# An antibody Fv against a plant complex I assembly factor

The target was NADH dehydrogenase [ubiquinone] 1 alpha subcomplex assembly factor 3 from flowering plants. Its site combined a helical stretch bearing acidic side chains with neighbouring loops and strands. All structures and outcomes here came from computation, and none was measured experimentally.

Target sequence: MEFEFLGMQMNSISGGFFRFDETSFKVNGVKYEGSLLCVGNLLMSWSPRNFSQITTDSLSIFQTVRPIPELLIVGCGRYNHPLNPQVRQFIKSIGMKLEILDSRNAASTYNILNEEGRIVAAALLPYGVTS

Starting Fv: VH: EVQLQESGPSLVKPSQTLSLTCSVTGDSVSRIRWSWIRKFPGNKLEYMGYINAWGSTYYHPSLKSRISITRDTSKNQHYLQLSSVTTEDTATYYCANGGLFYWGEGTLVTVSA VL: DIVLTQSPATLSVTPGDSVSLSCRASQSGSSKLHWYQQKSHESPRLLIKYNNILFSGIPSRFSGSGSGTDFTLSINSVETEDFGMYFCQQRYNGDYTFGGGTKLEIK

Backbone model:
């Protein structure tokens, strides 16, 4: 799975603007189209465009990142969906906890935990994604 | 309970490098983000930057050319270096956890010839 | 960038009075606002997190309210230990910003 670096510093994901931009996120005042992967200070484009495209390959960076995040927050788009058991087991095998939410709640939860200084990562589909 | 304590010289000459240590107990330097903040005469607070669990840093843009934040996980300490100081860098310096929920006692650093 | 404007700059009161301290953000954001107290010769102490959540160990006479750009710290029946500086703080677009502070002093 290829990842595109979008920025070197990542402090928060603004959920307030995506209500009007269902295909994008606003991060540190900058708008990004499509899915995002946030790990540490890295903000990357993420290849899944819908929930069914979230695979172990799409999350393979977590096999190499050190230290591993304590929690991965997955934003499923507009609705909360149960994540594929194979993907869930993959994340567990790395040693991360997993939280699966709609993308608005996922971004909001990431921001709160990141503001508290916790080691969290986010993998977010745009809010407008329904499947 | 997280406890933080700043240490370092209280007087620094202009053009020198200010160097401070934050010693942490009750949590690990490697587990969460750790911050430096300073308070100027006149009660203005300025966030300086952080180091996160991955060893990556964020620096306030006004300081980016002069600031370095590092850590030593074996000593459970993190460090602030501010180069090329002037009298305008006279302030009380604090370390804090990443959420700024817990602050150290602060250390006054005076920059004077 | 965001600017947090606190008013009034100084507030003189008698113990037992109830007061409100204002913090106004120059732009609306999704990040929540935090309130700190700093007494003379002490470090800042968190009072209110995320606009209106009382931090552990803080007396219930303190409360926070507001959203968007307008935020208020309220102190019901000021006590003598409450005099000092009060700061608001918000993280906005990755940057941490403090307000200029309000000094609460005895009349």
């Amino acid at each position: 799975m290829e990842f595109e670096f979008l920025g070197m510093q990542m402090n928060s994901i603004s959920g307030g603007f995506f209500r009007f931009d269902e295909t994008s996120f606003k991060v540190n005042g900058v708008k990004y189209e499509g899915s995002l992967l946030c790990v540490g200070n890295l903000l990357m484009s993420w290849s899944p465009r819908n929930f069914s495209q979230i695979t172990t390959d799409s999350l393979s960076i977590f096999q190499t990142v050190r230290p591993i995040p304590e929690l991965l927050i997955v934003g499923c788009g507009r609705y909360n969906h149960p994540l594929n058991p194979q993907v869930r087991q993959f994340i567990k095998s790395i040693g991360m906890k997993l939280e699966i939410l709609d993308s608005r709640n996922a971004a909001s939860t990431y921001n709160i935990l990141n503001e508290e200084g916790r080691i969290v990562a986010a993998a977010l589909l745009p809010y407008g994604v329904t499947s | 309970e997280v406890q933080l304590q700043e240490s370092g010289p209280s007087l620094v000459k202009p053009s020198q490098t200010l160097s401070l240590t934050c010693s942490v107990t009750g949590d690990s330097v490697s587990r969460i983000r750790w911050s430096w903040i300073r308070k100027f005469p006149g009660n203005k607070l300025e966030y300086m930057g952080y180091i996160n669990a991955w060893g990556s840093t964020y620096y306030h843009p006004s300081l980016k050319s002069r600031i370095s934040i590092t850590r030593d996980t074996s000593k459970n300490q993190h460090y602030l270096q501010l180069s090329s100081v002037t009298t305008e860098d006279t302030a009380t310096y604090y370390c804090a956890n990443g959420g700024l929920f817990y602050w150290g006692e602060g250390t006054l650093v005076t920059v004077s010839a | 960038d965001i600017v947090l404007t606190q008013s009034p700059a100084t507030l003189s009161v008698t113990p037992g009075d109830s007061v409100s301290l204002s913090c106004r953000a120059s732009q609306s954001g999704s990040s929540k606002l935090h309130w700190y107290q700093q007494k003379s010769h002490e470090s800042p102490r968190l009072l209110i997190k995320y606009n209106n959540i009382l931090f552990s160990g803080i007396p219930s006479r303190f409360s926070g309210s507001g959203s968007g750009t307008d935020f208020t710290l309220s102190i019901n029946s000021v006590e003598t230990e409450d005099f000092g500086m009060y700061f608001c703080q918000q993280r906005y677009n990755g940057d941490y910003t403090f307000g200029g502070g309000t000094k609460l002093e005895i009349k």

Numbering runs sequentially along each chain. Antibody residues are marked VH or VL, and unmarked residues belong to the target. Each round tested a mutation against the current lead, initially the starting Fv.

## Round 1: VH Tyr50Thr

VH Tyr50Thr, in CDR-H2, was predicted to be harmful. The tyrosine had hydrogen-bonded to Asn11, which threonine's much shorter side chain might not reach. The mutant could not be placed confidently, leaving that explanation tentative.

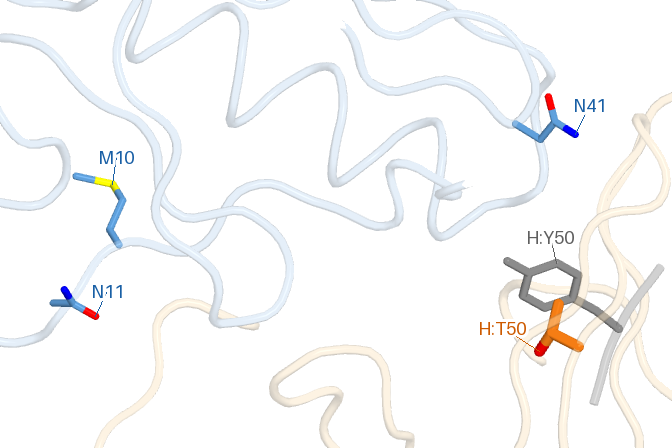
VH Tyr50Thr near Met10, Asn11 and Asn41, with the old side chain gray, the new one orange and target residues blue. Here and below, any dashes link polar atoms that lie close in one sampled model; the text goes by what most predictions agree on, which may be fewer bonds.

## Round 2: VH Arg33Thr

The CDR-H1 mutation VH Arg33Thr was also predicted to be harmful. Arginine had hydrogen-bonded to the Asn114 side chain and the backbones of Asn114, Glu115 and Gly117. Threonine lacks its long, hydrogen-donating arm, although no reliable complex emerged to show what was lost.

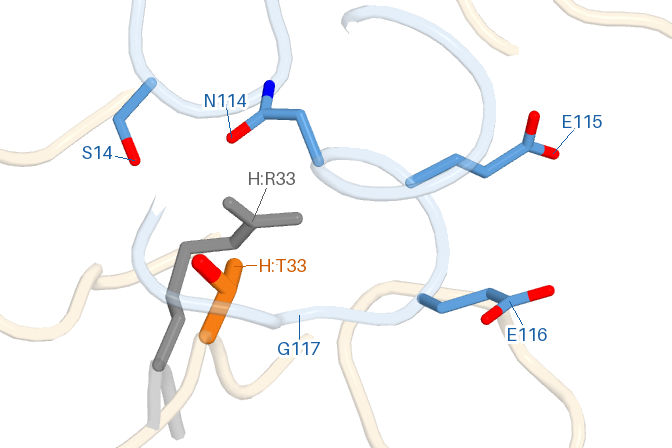
VH Arg33Thr beside Asn114, Glu115 and Gly117.

## Round 3: VH Gly99His

In CDR-H3, VH Gly99His had a harmful predicted effect. Glycine had formed a backbone-to-backbone hydrogen bond with Glu115. So close an approach may leave no room for a ring, but the mutant's placement was uncertain.

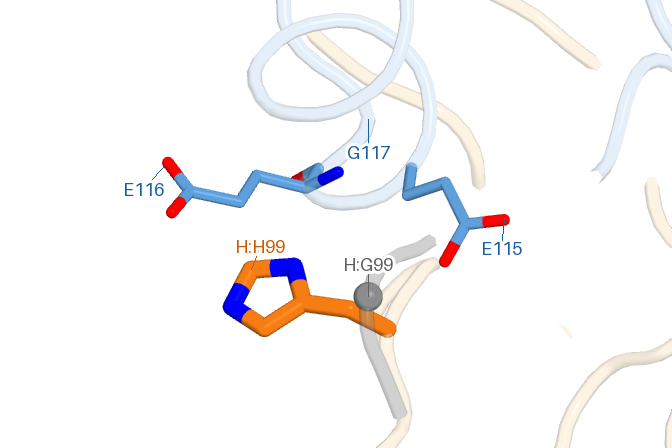
VH Gly99His beside Glu115, Glu116 and Gly117.

## Round 4: VH Asn52Thr

Modelling marked VH Asn52Thr, in CDR-H2, as harmful. The asparagine had hydrogen-bonded to Asn41. Branched threonine may fit poorly here, though the model gave no dependable geometry for it.

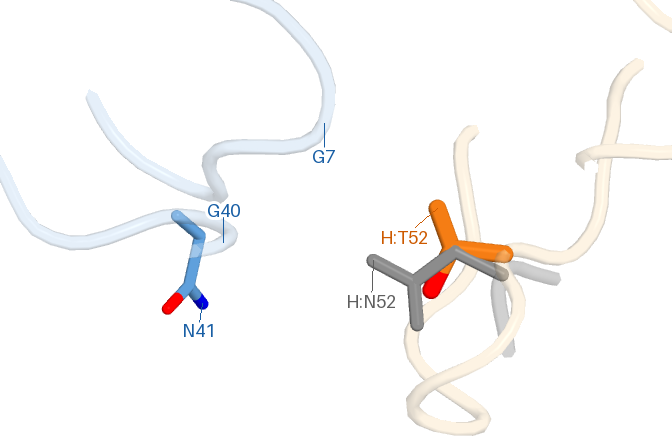
VH Asn52Thr near Gly40 and Asn41.

## Round 5: VL Tyr50Ile

VL Tyr50Ile, in CDR-L2, was expected to be harmful. Tyrosine had rested against Ile112 and hydrogen-bonded to Glu116. Isoleucine's side chain can pack but cannot make that bond, a plausible cause given with caution because the mutant's orientation was unresolved.

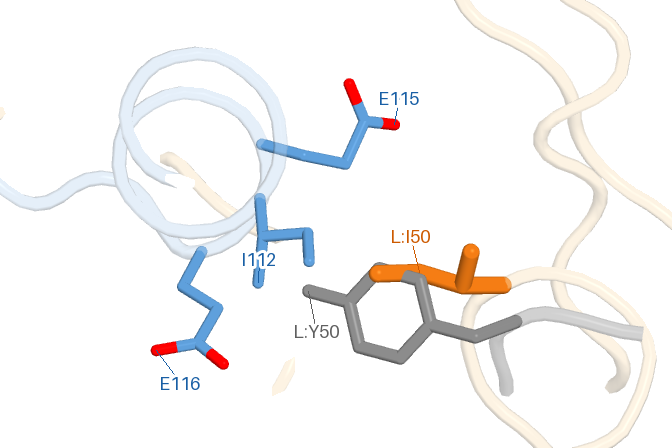
VL Tyr50Ile beside Ile112, Glu115 and Glu116.

## Round 6: VL Tyr50His

VL Tyr50His was predicted to be helpful and became the current lead. Histidine kept the Ile112 contact and Glu116 hydrogen bond while also lying against Glu115. Elsewhere, VH Trp54 gained a bond to the Arg66 backbone, and VH Ile32 and VH Arg33 lost contacts with Gly117. Together with the isoleucine result, this suggested that a compact polar ring suited this partly greasy, partly acidic patch.

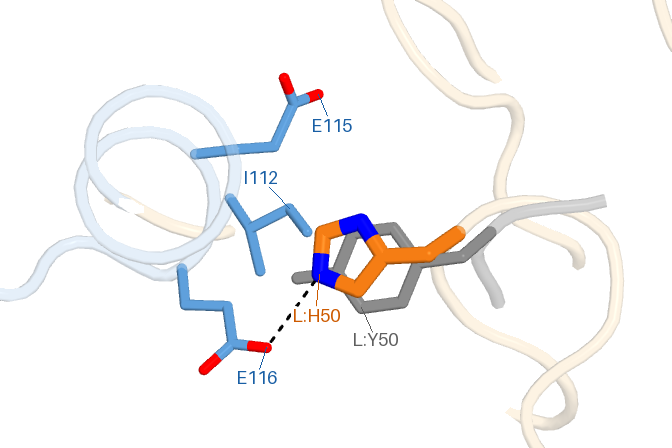
VL Tyr50His beside Ile112, Glu115 and Glu116.

## Round 7: VH Asn52His

For VH Asn52His, the prediction was harmful. Asparagine only grazed Asn41 in the current lead, whereas histidine pressed against Gly40 and Asn41, and VH Trp54 added contacts with Arg66 and Pro69. These gains did not explain the result.

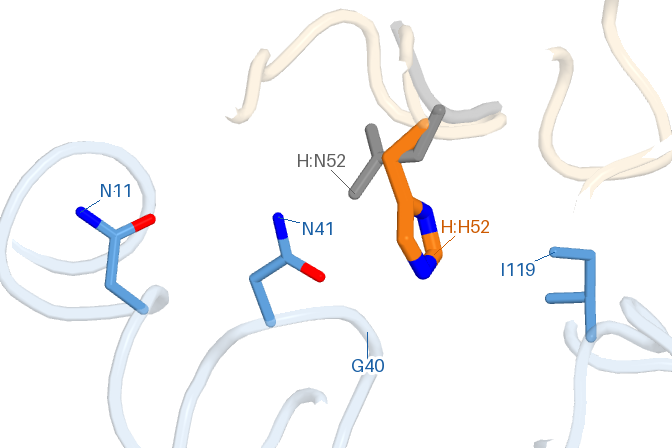
VH Asn52His near Gly40, Asn41 and Ile119.

## Round 8: VL Tyr92Ser

The CDR-L3 mutation VL Tyr92Ser was predicted to be harmless but no improvement, and was not kept. Neither residue touched the target consistently, which probably made the ring dispensable. VH Trp54 picked up a contact with Pro69.

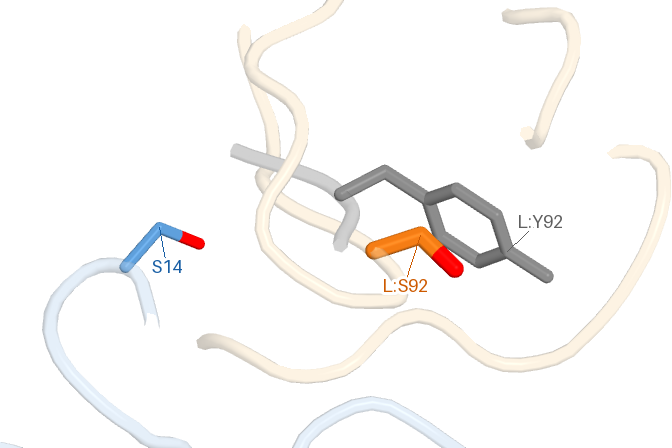
VL Tyr92Ser near Ser14.

## Round 9: VH Ile32Arg

VH Ile32Arg, in CDR-H1, was predicted to be helpful and joined the current lead. Isoleucine had merely brushed Ile119, while the longer, positively charged arginine formed a salt bridge with Glu70, the likely source of the gain. VH Tyr50 also bonded to Asn41, and VH Trp54 met Val39 and Pro69. Hydrogen bonds from VH Trp54 to Arg66 and from VH Ser56 to Asn41 were lost.

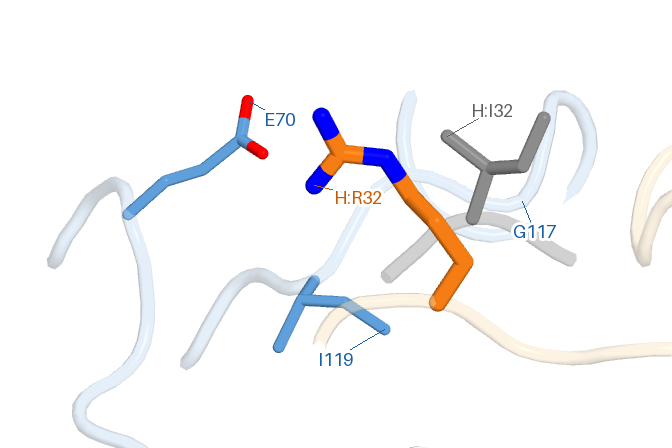
VH Ile32Arg with Glu70, Gly117 and Ile119.

## Round 10: VL Lys32Tyr

In CDR-L1, VL Lys32Tyr appeared harmless in the model, with too little change to be adopted. Lysine had scarcely reached Glu115, and tyrosine leaned on Ile112 instead. The Fv shifted and VH Trp54 lost Pro69, perhaps cancelling the benefit.

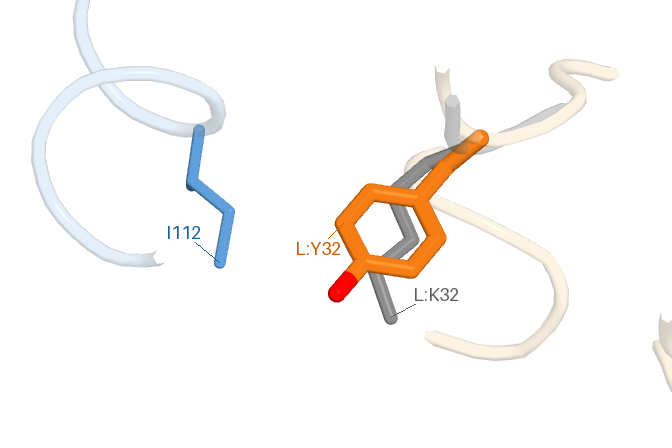
VL Lys32Tyr near Ile112, with the old binder laid onto the new pose.

## Round 11: VH Ser56Ile

VH Ser56Ile, in CDR-H2, was computed to be harmless, leaving the current lead unchanged. Both residues lay against Asn41, and VH Trp54 lost its Val39 contact. Extra hydrocarbon apparently offered little to this polar neighbour.

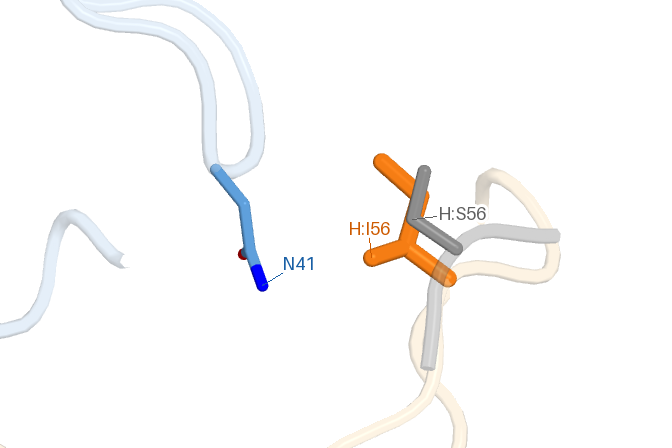
VH Ser56Ile beside Asn41.

## Round 12: VH Ala53Thr

Another CDR-H2 mutation, VH Ala53Thr, was predicted to be severely harmful. Alanine had nestled against Pro67 and Ile119, but threonine retained only Ile119. The Fv moved, VH Tyr50 lost its Asn41 bond, and VH Trp54 lost both Val39 and its bond to the Pro67 backbone. The space was probably too tight for a branched side chain.

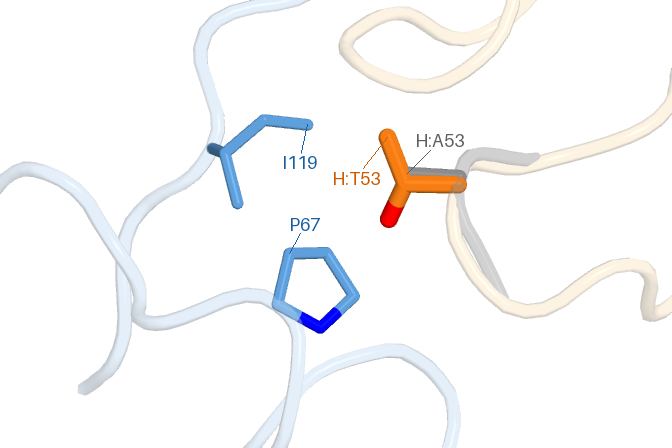
VH Ala53Thr near Pro67 and Ile119, with the old binder laid onto the new pose.

## Round 13: VH Ser56Gln

The model found VH Ser56Gln helpful, and it was carried forward. Glutamine kept serine's contact with Asn41 and added a hydrogen bond to that residue's backbone, while the Fv shifted and VH Asn52 lost a bond to Asn41. Since isoleucine had brought no gain, length combined with a polar tip seemed to matter.

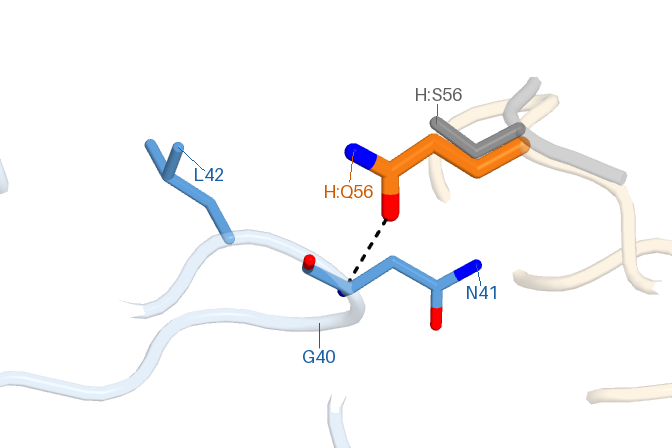
VH Ser56Gln with Gly40, Asn41 and Leu42.

## Round 14: VL Gly29Val

VL Gly29Val, in CDR-L1, was predicted to be harmful. Neither residue made lasting contact with the target, yet the Fv repositioned. VH Tyr47 and VH Tyr50 met Ile13, and VH Arg33 bonded to the Glu115 backbone. The contacts did not account for the decline, though the loop may have needed glycine's flexibility.

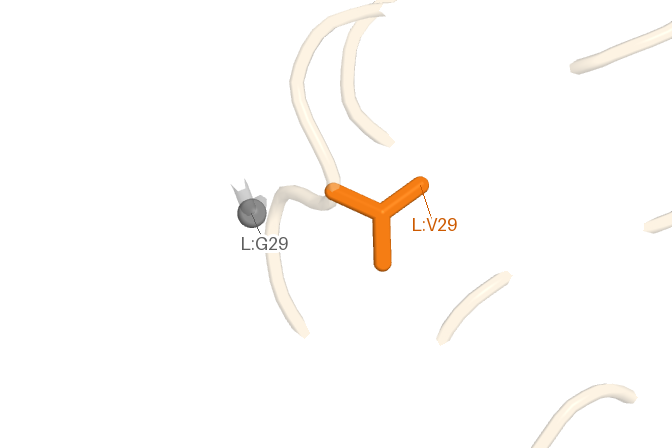
VL Gly29Val, with the old binder laid onto the new pose and no target residue close enough to draw.

## Round 15: VH Tyr50Thr

Tested on the current lead, VH Tyr50Thr was predicted to be very harmful. Tyrosine now hydrogen-bonded to Asn41, whereas threonine had no stable target contact. The Fv shifted, and VH Trp54 gained a bond to the Arg66 backbone. As in round 1, a hydroxyl without tyrosine's reach seemed insufficient.

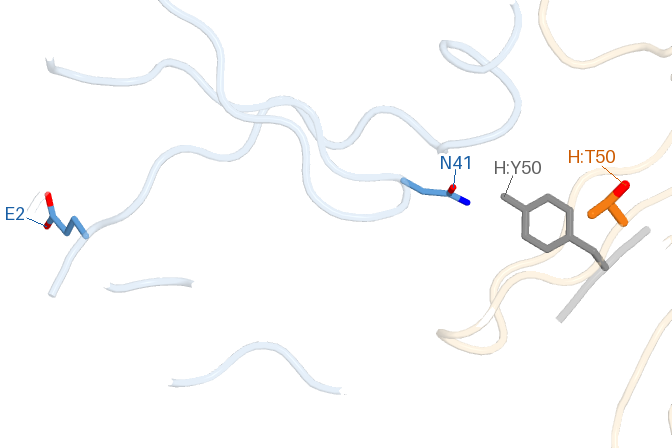
VH Tyr50Thr near Glu2 and Asn41.

## Round 16: VH Gly98Tyr

A strongly harmful effect was predicted for VH Gly98Tyr in CDR-H3. Glycine had lightly touched Glu115 and Gly117, while tyrosine packed against both and Asn114. The Fv moved, with VH Arg33 bonding to the Arg118 backbone and VH Trp54 to that of Arg66. Despite the added contacts, the ring may have forced a poorer overall fit.

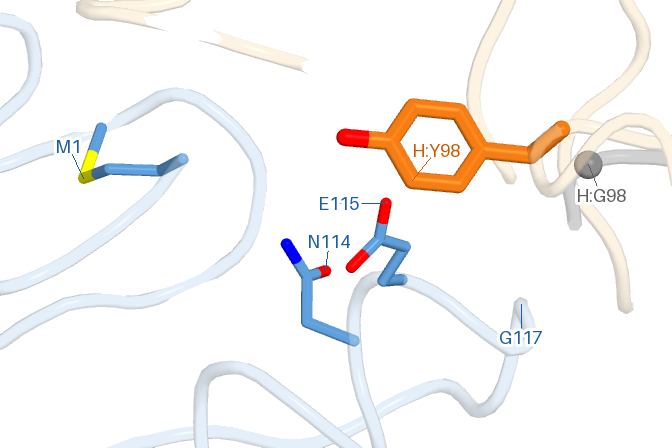
VH Gly98Tyr beside Asn114, Glu115 and Gly117.

## Round 17: VH Arg33Leu

VH Arg33Leu was expected to be highly harmful. Arginine's hydrogen bonds to the side chain and backbone of Asn114 gave way to faint leucine contacts with Gly117 and Ile119. As the Fv shifted, VL Arg91 left Glu115 for Ser14, and VL Ser30 met Phe18. Like threonine, leucine probably could not replace a long hydrogen-bond donor.

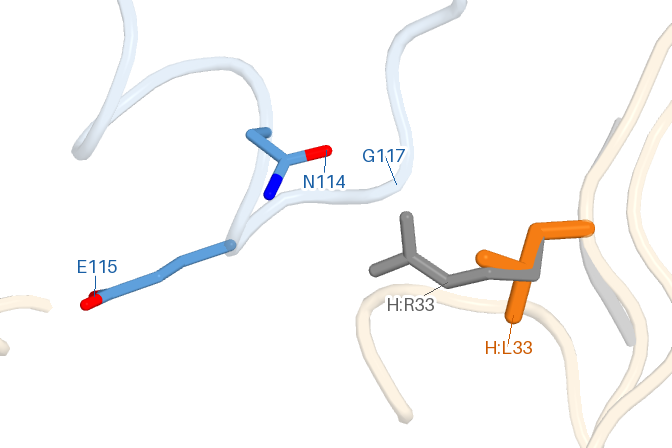
VH Arg33Leu near Asn114, Glu115 and Gly117.

## The resulting design

The best design combined VL Tyr50His, VH Ile32Arg and VH Ser56Gln. It was predicted to be far better than the start, with moderate confidence in its interface.

Final Fv: VH: EVQLQESGPSLVKPSQTLSLTCSVTGDSVSRRRWSWIRKFPGNKLEYMGYINAWGQTYYHPSLKSRISITRDTSKNQHYLQLSSVTTEDTATYYCANGGLFYWGEGTLVTVSA VL: DIVLTQSPATLSVTPGDSVSLSCRASQSGSSKLHWYQQKSHESPRLLIKHNNILFSGIPSRFSGSGSGTDFTLSINSVETEDFGMYFCQQRYNGDYTFGGGTKLEIK

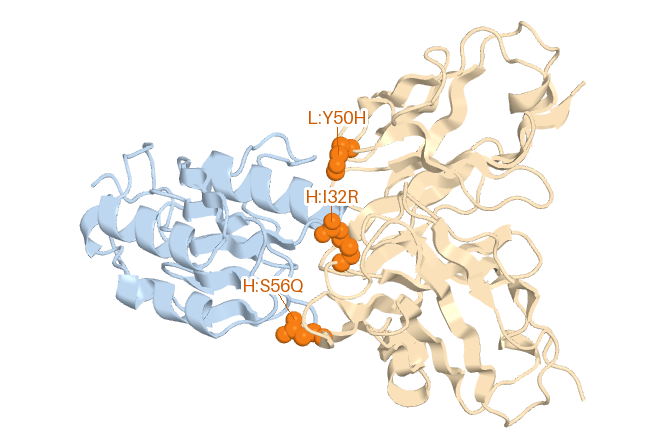
The final complex, with the target pale blue, the binder pale orange and side chains differing from the start as orange spheres.

## What the target wants from a binder

The predictions favored positive or polar partners for the target's acids: VH Arg32 for Glu70, and VL His50 for Glu116, with its ring also covering Ile112. The final model additionally paired VL Lys49 with Glu116 and VL His34 with Glu115, though neither position was varied.

The target's asparagines called for long hydrogen-bonding side chains, with VH Arg33 at Asn114 and VH Tyr50 and VH Gln56 at Asn41. VH Trp54, also never varied, supplied broad packing across Val39, Gly40, Pro67, Pro69 and Ile119, with little VH Ala53 beside it.

The predictions argued against adding bulk at VH Ala53, VH Gly98, VH Gly99 or VL Gly29, shortening VH Arg33 or VH Tyr50, replacing VH Asn52 with threonine or histidine, and putting a purely hydrocarbon side chain at VL position 50. Extra contact alone was no guarantee of gain, and the favored mutations each placed a polar or charged group within reach of a matching partner.